The target was a bacterial DUF924 domain-containing protein.

Target sequence: MSQVDEILTFWFGQPNTAEYGKQRAFWFTKSAEFDREVRERFLSDYEQAAAHQLDAWQEAPRSCLALILLLDQMPRNIFRGTPQAFATDAAALAAAQHAVAQGFDRELLNVQRWFIYLPFEHSENLEHQRQCVELFASLKDDPESASAIDYAQRHLAVIERFGRFPHRNKILNRESTPEEIEFLKQPGSSF

Starting binder: SEEEDLARVEYLLEELEKVFEPLKELMQKEELTEQEREDLEYYMEQMKKIDREIEDIAYKNNIFN

Predicted complex (target, then binder):
Amino acid sequence: MSQVDEILTFWFGQPNTAEYGKQRAFWFTKSAEFDREVRERFLSDYEQAAAHQLDAWQEAPRSCLALILLLDQMPRNIFRGTPQAFATDAAALAAAQHAVAQGFDRELLNVQRWFIYLPFEHSENLEHQRQCVELFASLKDDPESASAIDYAQRHLAVIERFGRFPHRNKILNRESTPEEIEFLKQPGSSF
Amino acid sequence: SEEEDLARVEYLLEELEKVFEPLKELMQKEELTEQEREDLEYYMEQMKKIDREIEDIAYKNNIFN
């Protein structure tokens, strides 16, 4: 099994199984054991991706998705609670922009498209946030994507209001403004 | 606990699949009967309730950072 196939099978399940193409519970829950498994299995692949040794993976839909997962999602498990969790967000976004420009997202499963678009959602740049909302809106006819569409709109609203994600301030050693302090008291301020 | 949250989200995703199936069928139709419109509203509301509970668990765990 290729590196690409290992990453995609881990994240989405095996093709021709009941879980394939559906939401996975571990996407929505926090687990120290799951984080350790991601680190054990994929830290070396992440390091290769971060060092630009896997840039050729951008040339096809499935390999580009795997590259994006390594750069955007897996660091959030491996480096949870530290600035390193966000360190390759710009590289993930570049790969995601390429995937969208090539139409690769439209060759993937609906739930896989979410992960092509998440790097846009993770950007503190207003234009990327607007792009994210438009990209997720293309899934409007898929009821399984309704919550993902809503999350994109909520992320945009936060960047419109503050120009950044206040929930990252502590991790990034950024001082919160009084308005951000008040916002952080609300349920859902860290999504 | 992390185990309880995982088990709950797994259960909620299974319940959500039962809602998606009739939703997809209704959304494919060009026109709906009055009963089918009521069914669509019912399943949309069930989807929103389930999605909201998953979101509440996710916020508690901060996984959308």

Every structure and binding effect described here was computed, and none was measured.

## E2L/N61Q

We begin at the binder's two ends. In the first helix, E2 lay against target K30 and S31 and hydrogen-bonded to the backbone of A32, while N61, in the C-terminal tail, also touched K30.

The predicted effect was strongly negative, and the variant could not be placed reliably on the target. Leucine cannot make glutamate's hydrogen bond, which may have mattered, but either change could have been responsible.

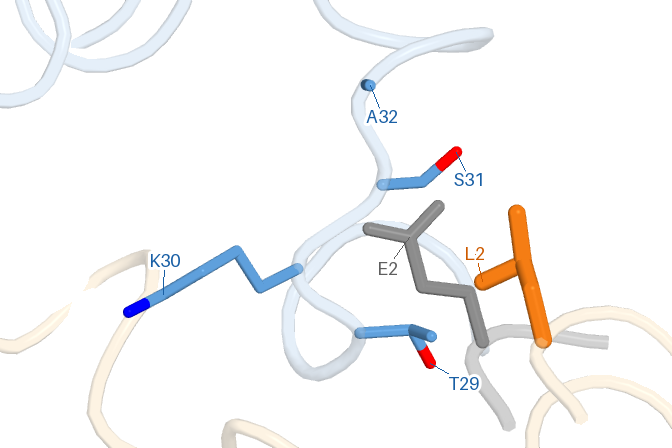
E2L beside target T29, K30, S31 and A32, with the old side chain gray, the new one orange and the target's residues blue. In every panel, a dashed line is a polar contact in that particular model; a bond that most other predictions lack is treated as absent in the text.

## N65P

The binder's last residue, N65, hydrogen-bonded to target H167 and, through its backbone, to R76.

Proline made little predicted difference, so the starting design remained the baseline. P65 rested on target Y151, while binder F64 left that ring for H167 and S190. The tail seemed able to trade one set of contacts for another.

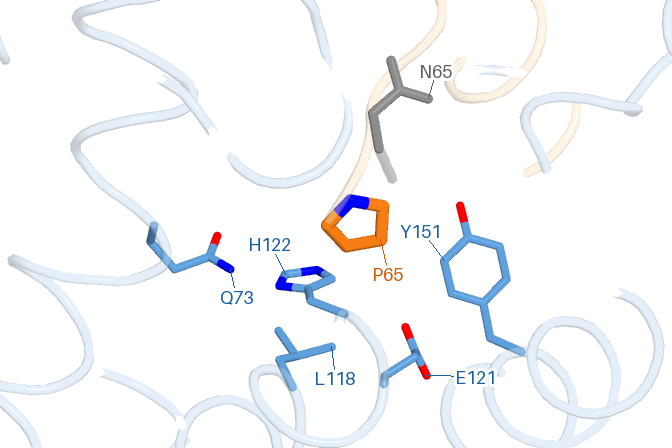
N65P near target L118, H122 and Y151, with the old binder laid onto the new pose.

## I54T/E55K

In the binder's second helix, I54 packed against target F28. Its neighbor E55 touched Y151 and formed a salt bridge with R154, though it also sat near the like-charged D150.

Together, the changes had a negative predicted effect. T54 still reached F28, and K55 lay along F28, S147 and Y151 without the salt bridge. A smaller, more polar partner for F28 could have hurt, as could a positive charge near R154.

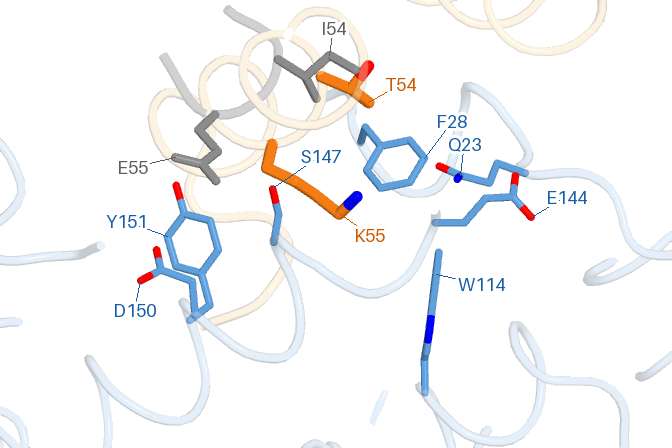
I54T/E55K with target F28, S147, D150 and Y151.

## L16I

Binder L16, in the first helix, only grazed target Q23.

Moving one methyl group had a strongly negative predicted effect, leaving no dependable pose. So faint a contact does not explain this. Isoleucine branches close to the backbone and may have disturbed the binder's own helix packing.

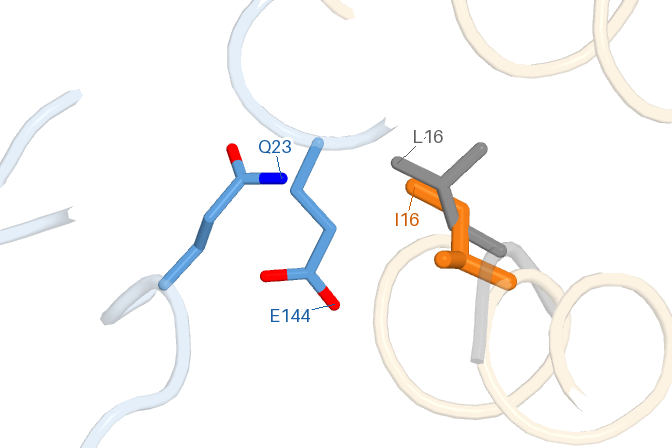
L16I near target Q23 and E144.

## L6Y/M27I

These changes lay toward opposite ends of the first helix, where L6 touched target A25 and M27 touched target D141 and P143.

Here the predicted effect was positive, and the variant became the baseline. Y6 kept the A25 contact and extended to F26, while I27 touched only P143. An aromatic ring reaching another aromatic ring was a plausible source of the gain, though this pair alone could not establish it.

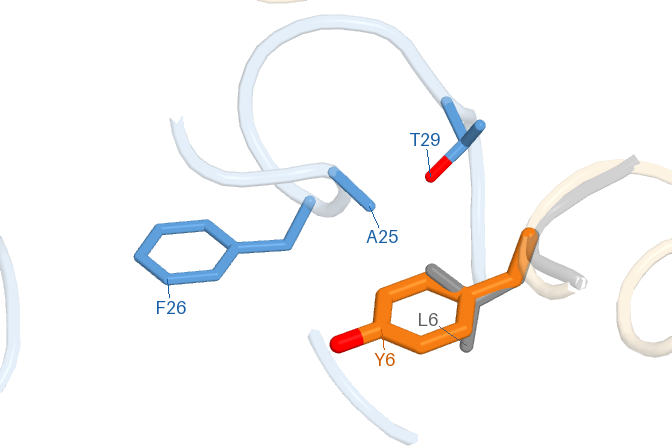
L6Y beside target A25, F26 and T29.

## E10K/F64A

Binder E10 just brushed target A25. In the tail, F64 packed against target F28 and Y151.

The pair had a strongly negative predicted effect, with no trustworthy placement of the binder. Removing a large ring from an aromatic patch seemed a likely cost, but the charge reversal at position 10 could also have contributed.

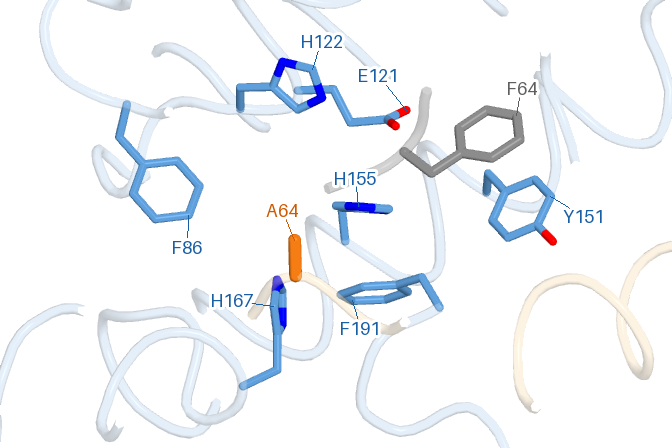
F64A near target H122, Y151 and H155, with the variant laid onto the earlier design's pose.

## Y59D

Near the start of the binder's tail, Y59 made only light contact with target S190 and F191.

Aspartate brought a positive predicted effect and joined the baseline. D59 itself hardly touched F191, but its neighbors gained contacts: binder K60 met target S190, and binder N61 formed a backbone-to-backbone hydrogen bond with T29 and another hydrogen bond with R80. The tail did lose a bond from N65 to target R168. The benefit was probably indirect, with a small polar residue letting the tail settle differently.

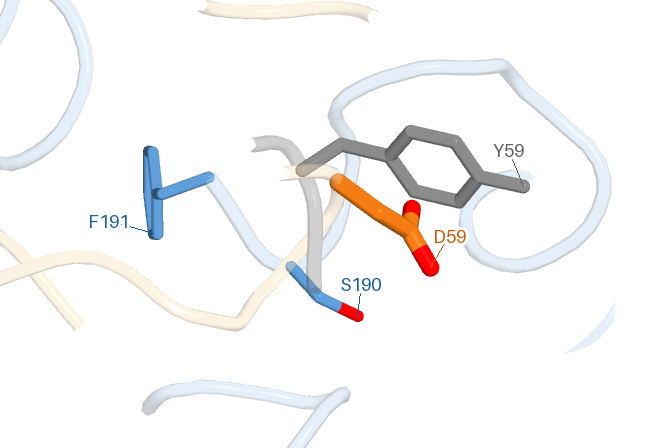
Y59D beside target S190 and F191.

## N65Q

In this baseline, binder N65 hydrogen-bonded to target H167 and to the backbone of S190, while its own backbone bonded to R76 and H122.

The predicted effect of the longer side chain was negative. Q65 skimmed those residues and several others without keeping the hydrogen bonds. Proline had been tolerated in the starting design, so asparagine's fit may have mattered more once the tail had settled into this arrangement.

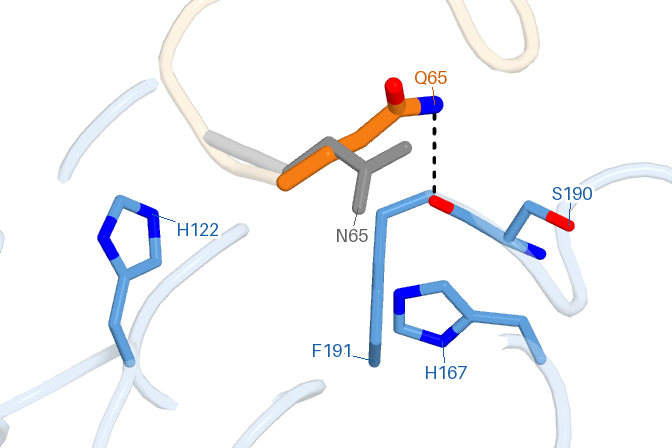
N65Q among target H122, H167, S190 and F191.

## E17L/K24G

Along the binder's first helix, E17 touched target K22 and sat close to the like-charged E144. K24 lay against target P143.

This variant's predicted effect was strongly negative. L17 still touched K22, but G24 had no stable contact, and the distant tail lost its links from K60 to target S190 and from F64 to target H122. Glycine may have weakened the helix, or leucine may have been a poor neighbor for charged residues.

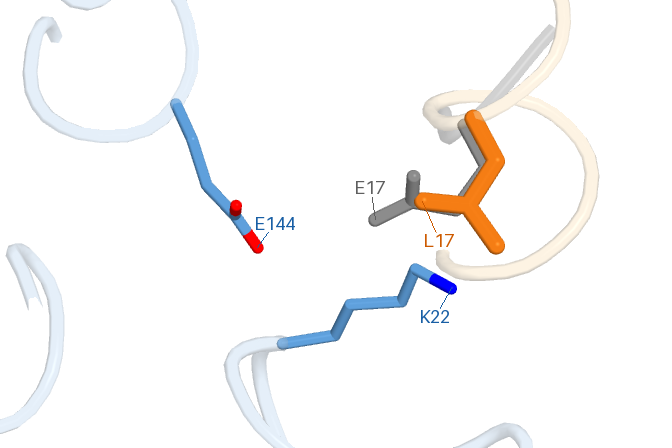
E17L beside target K22 and E144.

## M44T/E55M

Both changes fell in the second helix. M44 had no consistent contact with the target, whereas E55 touched target Y151 and paired with R154.

The predicted effect was about neutral, and the baseline stood. T44 stayed out of the interface, and M55 kept the Y151 contact without the salt bridge. That bridge therefore looked dispensable, at least with a side chain that could still cover the tyrosine.

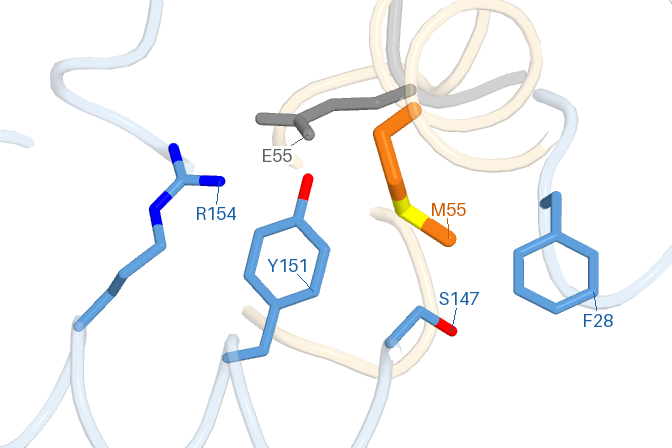
E55M with target F28, S147, Y151 and R154.

## E2Q

Binder E2 still sat against target K30 and S31, hydrogen-bonded to the backbone of A32.

Exchanging its acid for an amide had a strongly negative predicted effect, and no convincing pose emerged. Glutamine is nearly the same size, so the charge was probably what counted. A carboxylate accepts hydrogen bonds well and would complement target K30 nearby. The same loss could account for E2L/N61Q.

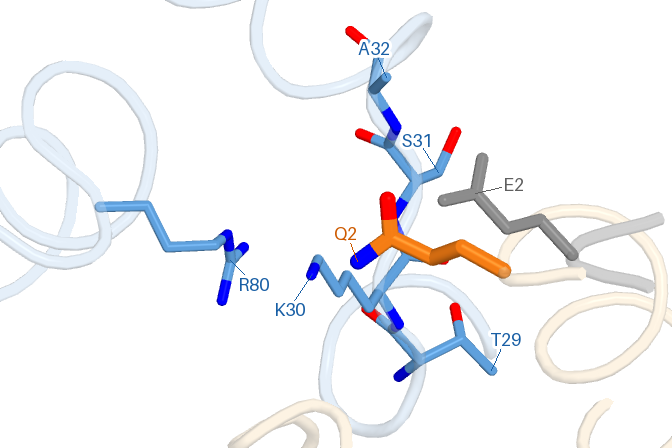
E2Q near target K30, S31, A32 and R80, with the variant laid onto the earlier design's pose.

## I27M

This change restored the original methionine at binder position 27, where isoleucine was only brushing target P143.

The prediction hardly moved, and I27 stayed in the baseline. M27 touched both D141 and P143 again, to no evident benefit. Since either residue served, Y6 became the likelier explanation for the gain from L6Y/M27I.

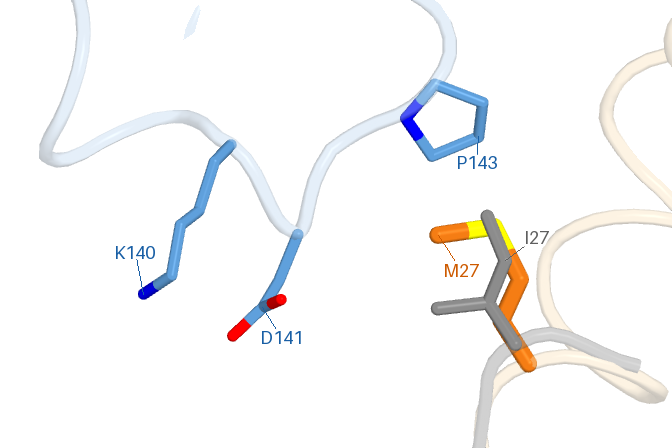
I27M near target K140, D141 and P143.

## N61Q/N65A

Both of these tail asparagines made hydrogen bonds. N61 bonded to target R80 and the T29 backbone while touching K30, and N65 bonded to target R76, H122, H167 and S190.

Replacing them had a strongly negative predicted effect. Q61 kept R80 and K30 but touched T29 without the backbone bond, and A65 retained only its backbone bond to H122. Binder I63 and F64 also lost links to target F28 and H122, respectively. The tail appeared to loosen, although the cost could not be divided between the changes.

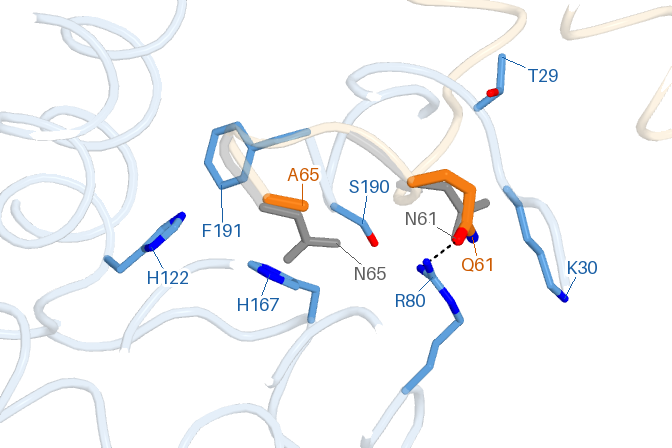
N61Q/N65A with target T29, K30, R80, H122, H167 and S190.

## M47R/K60E

M47, in the binder's second helix, packed against target A146. K60, in the tail, rested on target S190.

The predicted effect was positive, and both changes entered the baseline. R47 kept the A146 contact, E60 only grazed S190, and binder D51 picked up target S147. These small shifts did not clearly explain the gain. Arginine may have suited the acidic stretch around target D141 to E144, but no salt bridge appeared and neither change was tried alone.

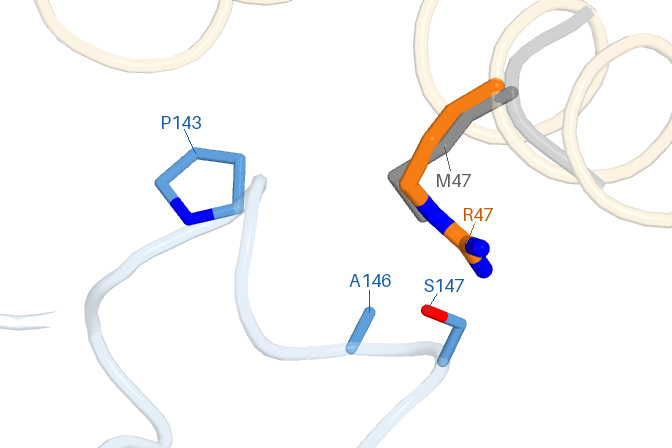
M47R beside target P143, A146 and S147.

## E55M/F64G

Binder E55 touched target Y151 and paired with R154. F64 was by now modelled among target F28, W114, L118, A148 and Y151, with its backbone hydrogen-bonded to H122 and H155.

For this pair, the predicted effect was negative. M55 touched F28 and Y151, but G64 kept only the H122 bond, and binder N61 lost its bonds to target T29 and R80. Because E55M had been tolerated alongside M44T, suspicion fell mainly on glycine, which has no side chain to fill a hydrophobic pocket.

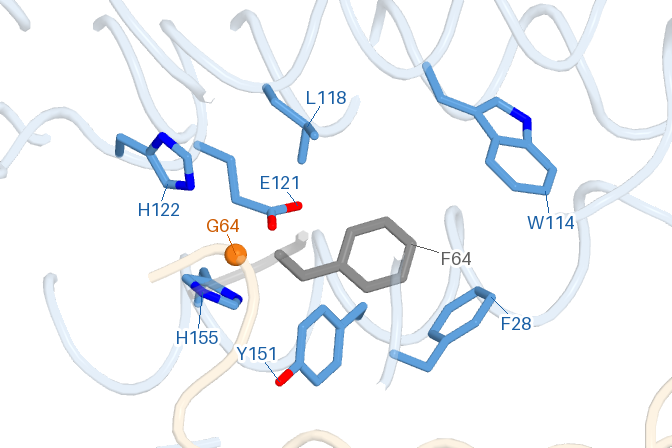
F64G among target F28, W114, L118, H122, Y151 and H155.

## E17K/I63K

Binder E17 lay against target K22, near E144. In the tail, I63 nestled among target W27, F28, Q73, W114, F115 and L118, with backbone hydrogen bonds to W27 and Q73.

The two lysines had a negative predicted effect, and the pose shifted. K17 still touched K22, but K63 was out of the pocket and only grazed H167. Burying a charge among these largely nonpolar residues would be costly, which probably explained the move, though a lysine beside target K22 may have added to the penalty.

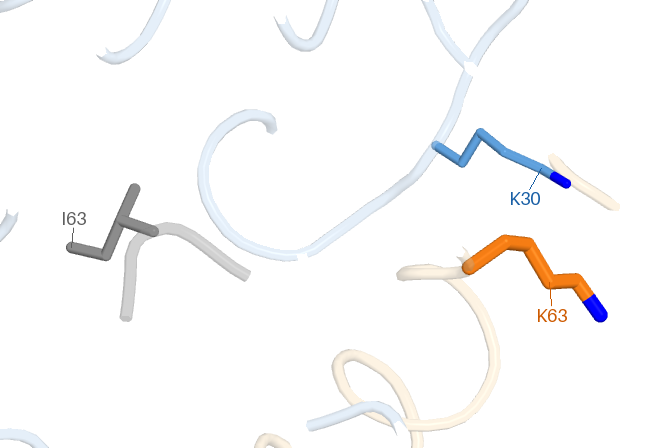
I63K with target K30, the old binder laid onto the new pose.

## N62S

In the binder's tail, N62 packed against target F28 and hydrogen-bonded to the backbone of F191.

Serine left the prediction essentially unchanged and was not carried forward. S62 kept the F28 contact but lost the hydrogen bond, which suggested that this bond contributed little.

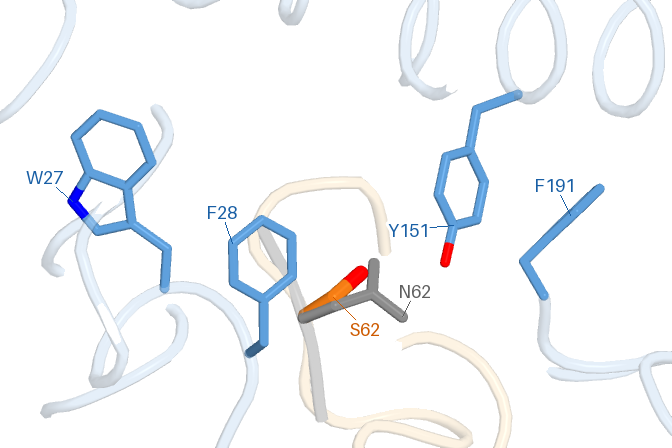
N62S with target W27, F28, Y151 and F191.

## E10W/D51L

E10, in the binder's first helix, lightly touched target A25, and D51, in the second, lay against target S147.

Making both hydrophobic had a strongly negative predicted effect, with no reliable pose to inspect. Tryptophan may have been too bulky, or leucine ill suited to the polar serine. The old contacts could not settle the question.

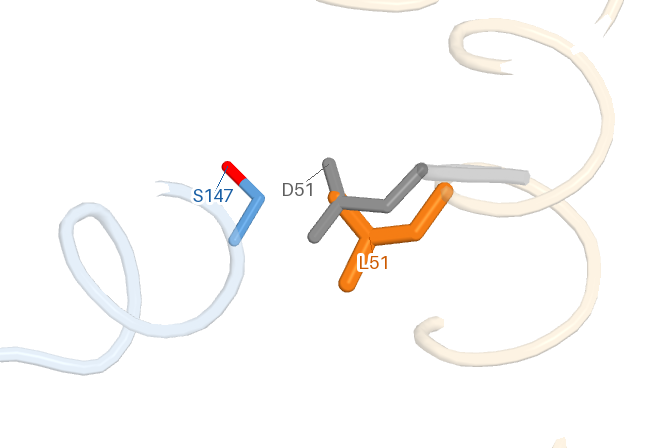
D51L beside target S147.

## What the predictions favor

The best design overall came from the M47R/K60E variant and carried L6Y/M27I/M47R/Y59D/K60E. Its predicted binding was far better than the starting design's, and its interface was modelled with confidence.

Final binder: SEEEDYARVEYLLEELEKVFEPLKELIQKEELTEQEREDLEYYMEQRKKIDREIEDIADENNIFN

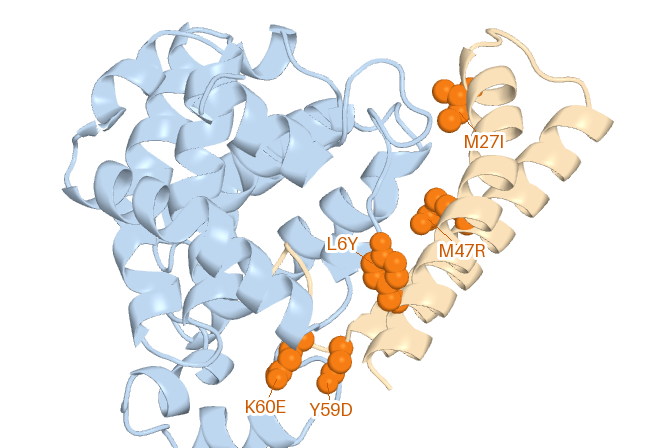
The whole final complex, with the target pale blue, the binder pale orange and the side chains that differ from the start shown as orange spheres.

The predictions favor a binder anchored at both ends. Near the N-terminus, they call for glutamate at position 2, beside target K30 to A32, and probably an aromatic residue at 6 to reach target F26. Binder V9, L13, F20 and I54 supplied further hydrophobic contact with the target around A25, F28 and P143, and position 16 preferred leucine to isoleucine.

At the other end, they favor hydrophobic I63 and aromatic F64 in the target pocket lined by F28, W114 and L118. Around these, the favored tail had aspartate rather than tyrosine at 59, and hydrogen-bonding asparagines at 61 and 65, although the case for N61 came only from paired changes. R47 and E60 were favored as a pair. Binder positions 27 and 62 allowed some latitude, as did 44 and 55 when changed together.

The clearest things to avoid are removing the charge at binder position 2, putting isoleucine at 16 and lengthening N65 in the settled tail. Paired changes also argue against a charge at 63, a tiny residue at 64 or glycine at 24, and for caution in replacing the acids at 10, 17 and 51.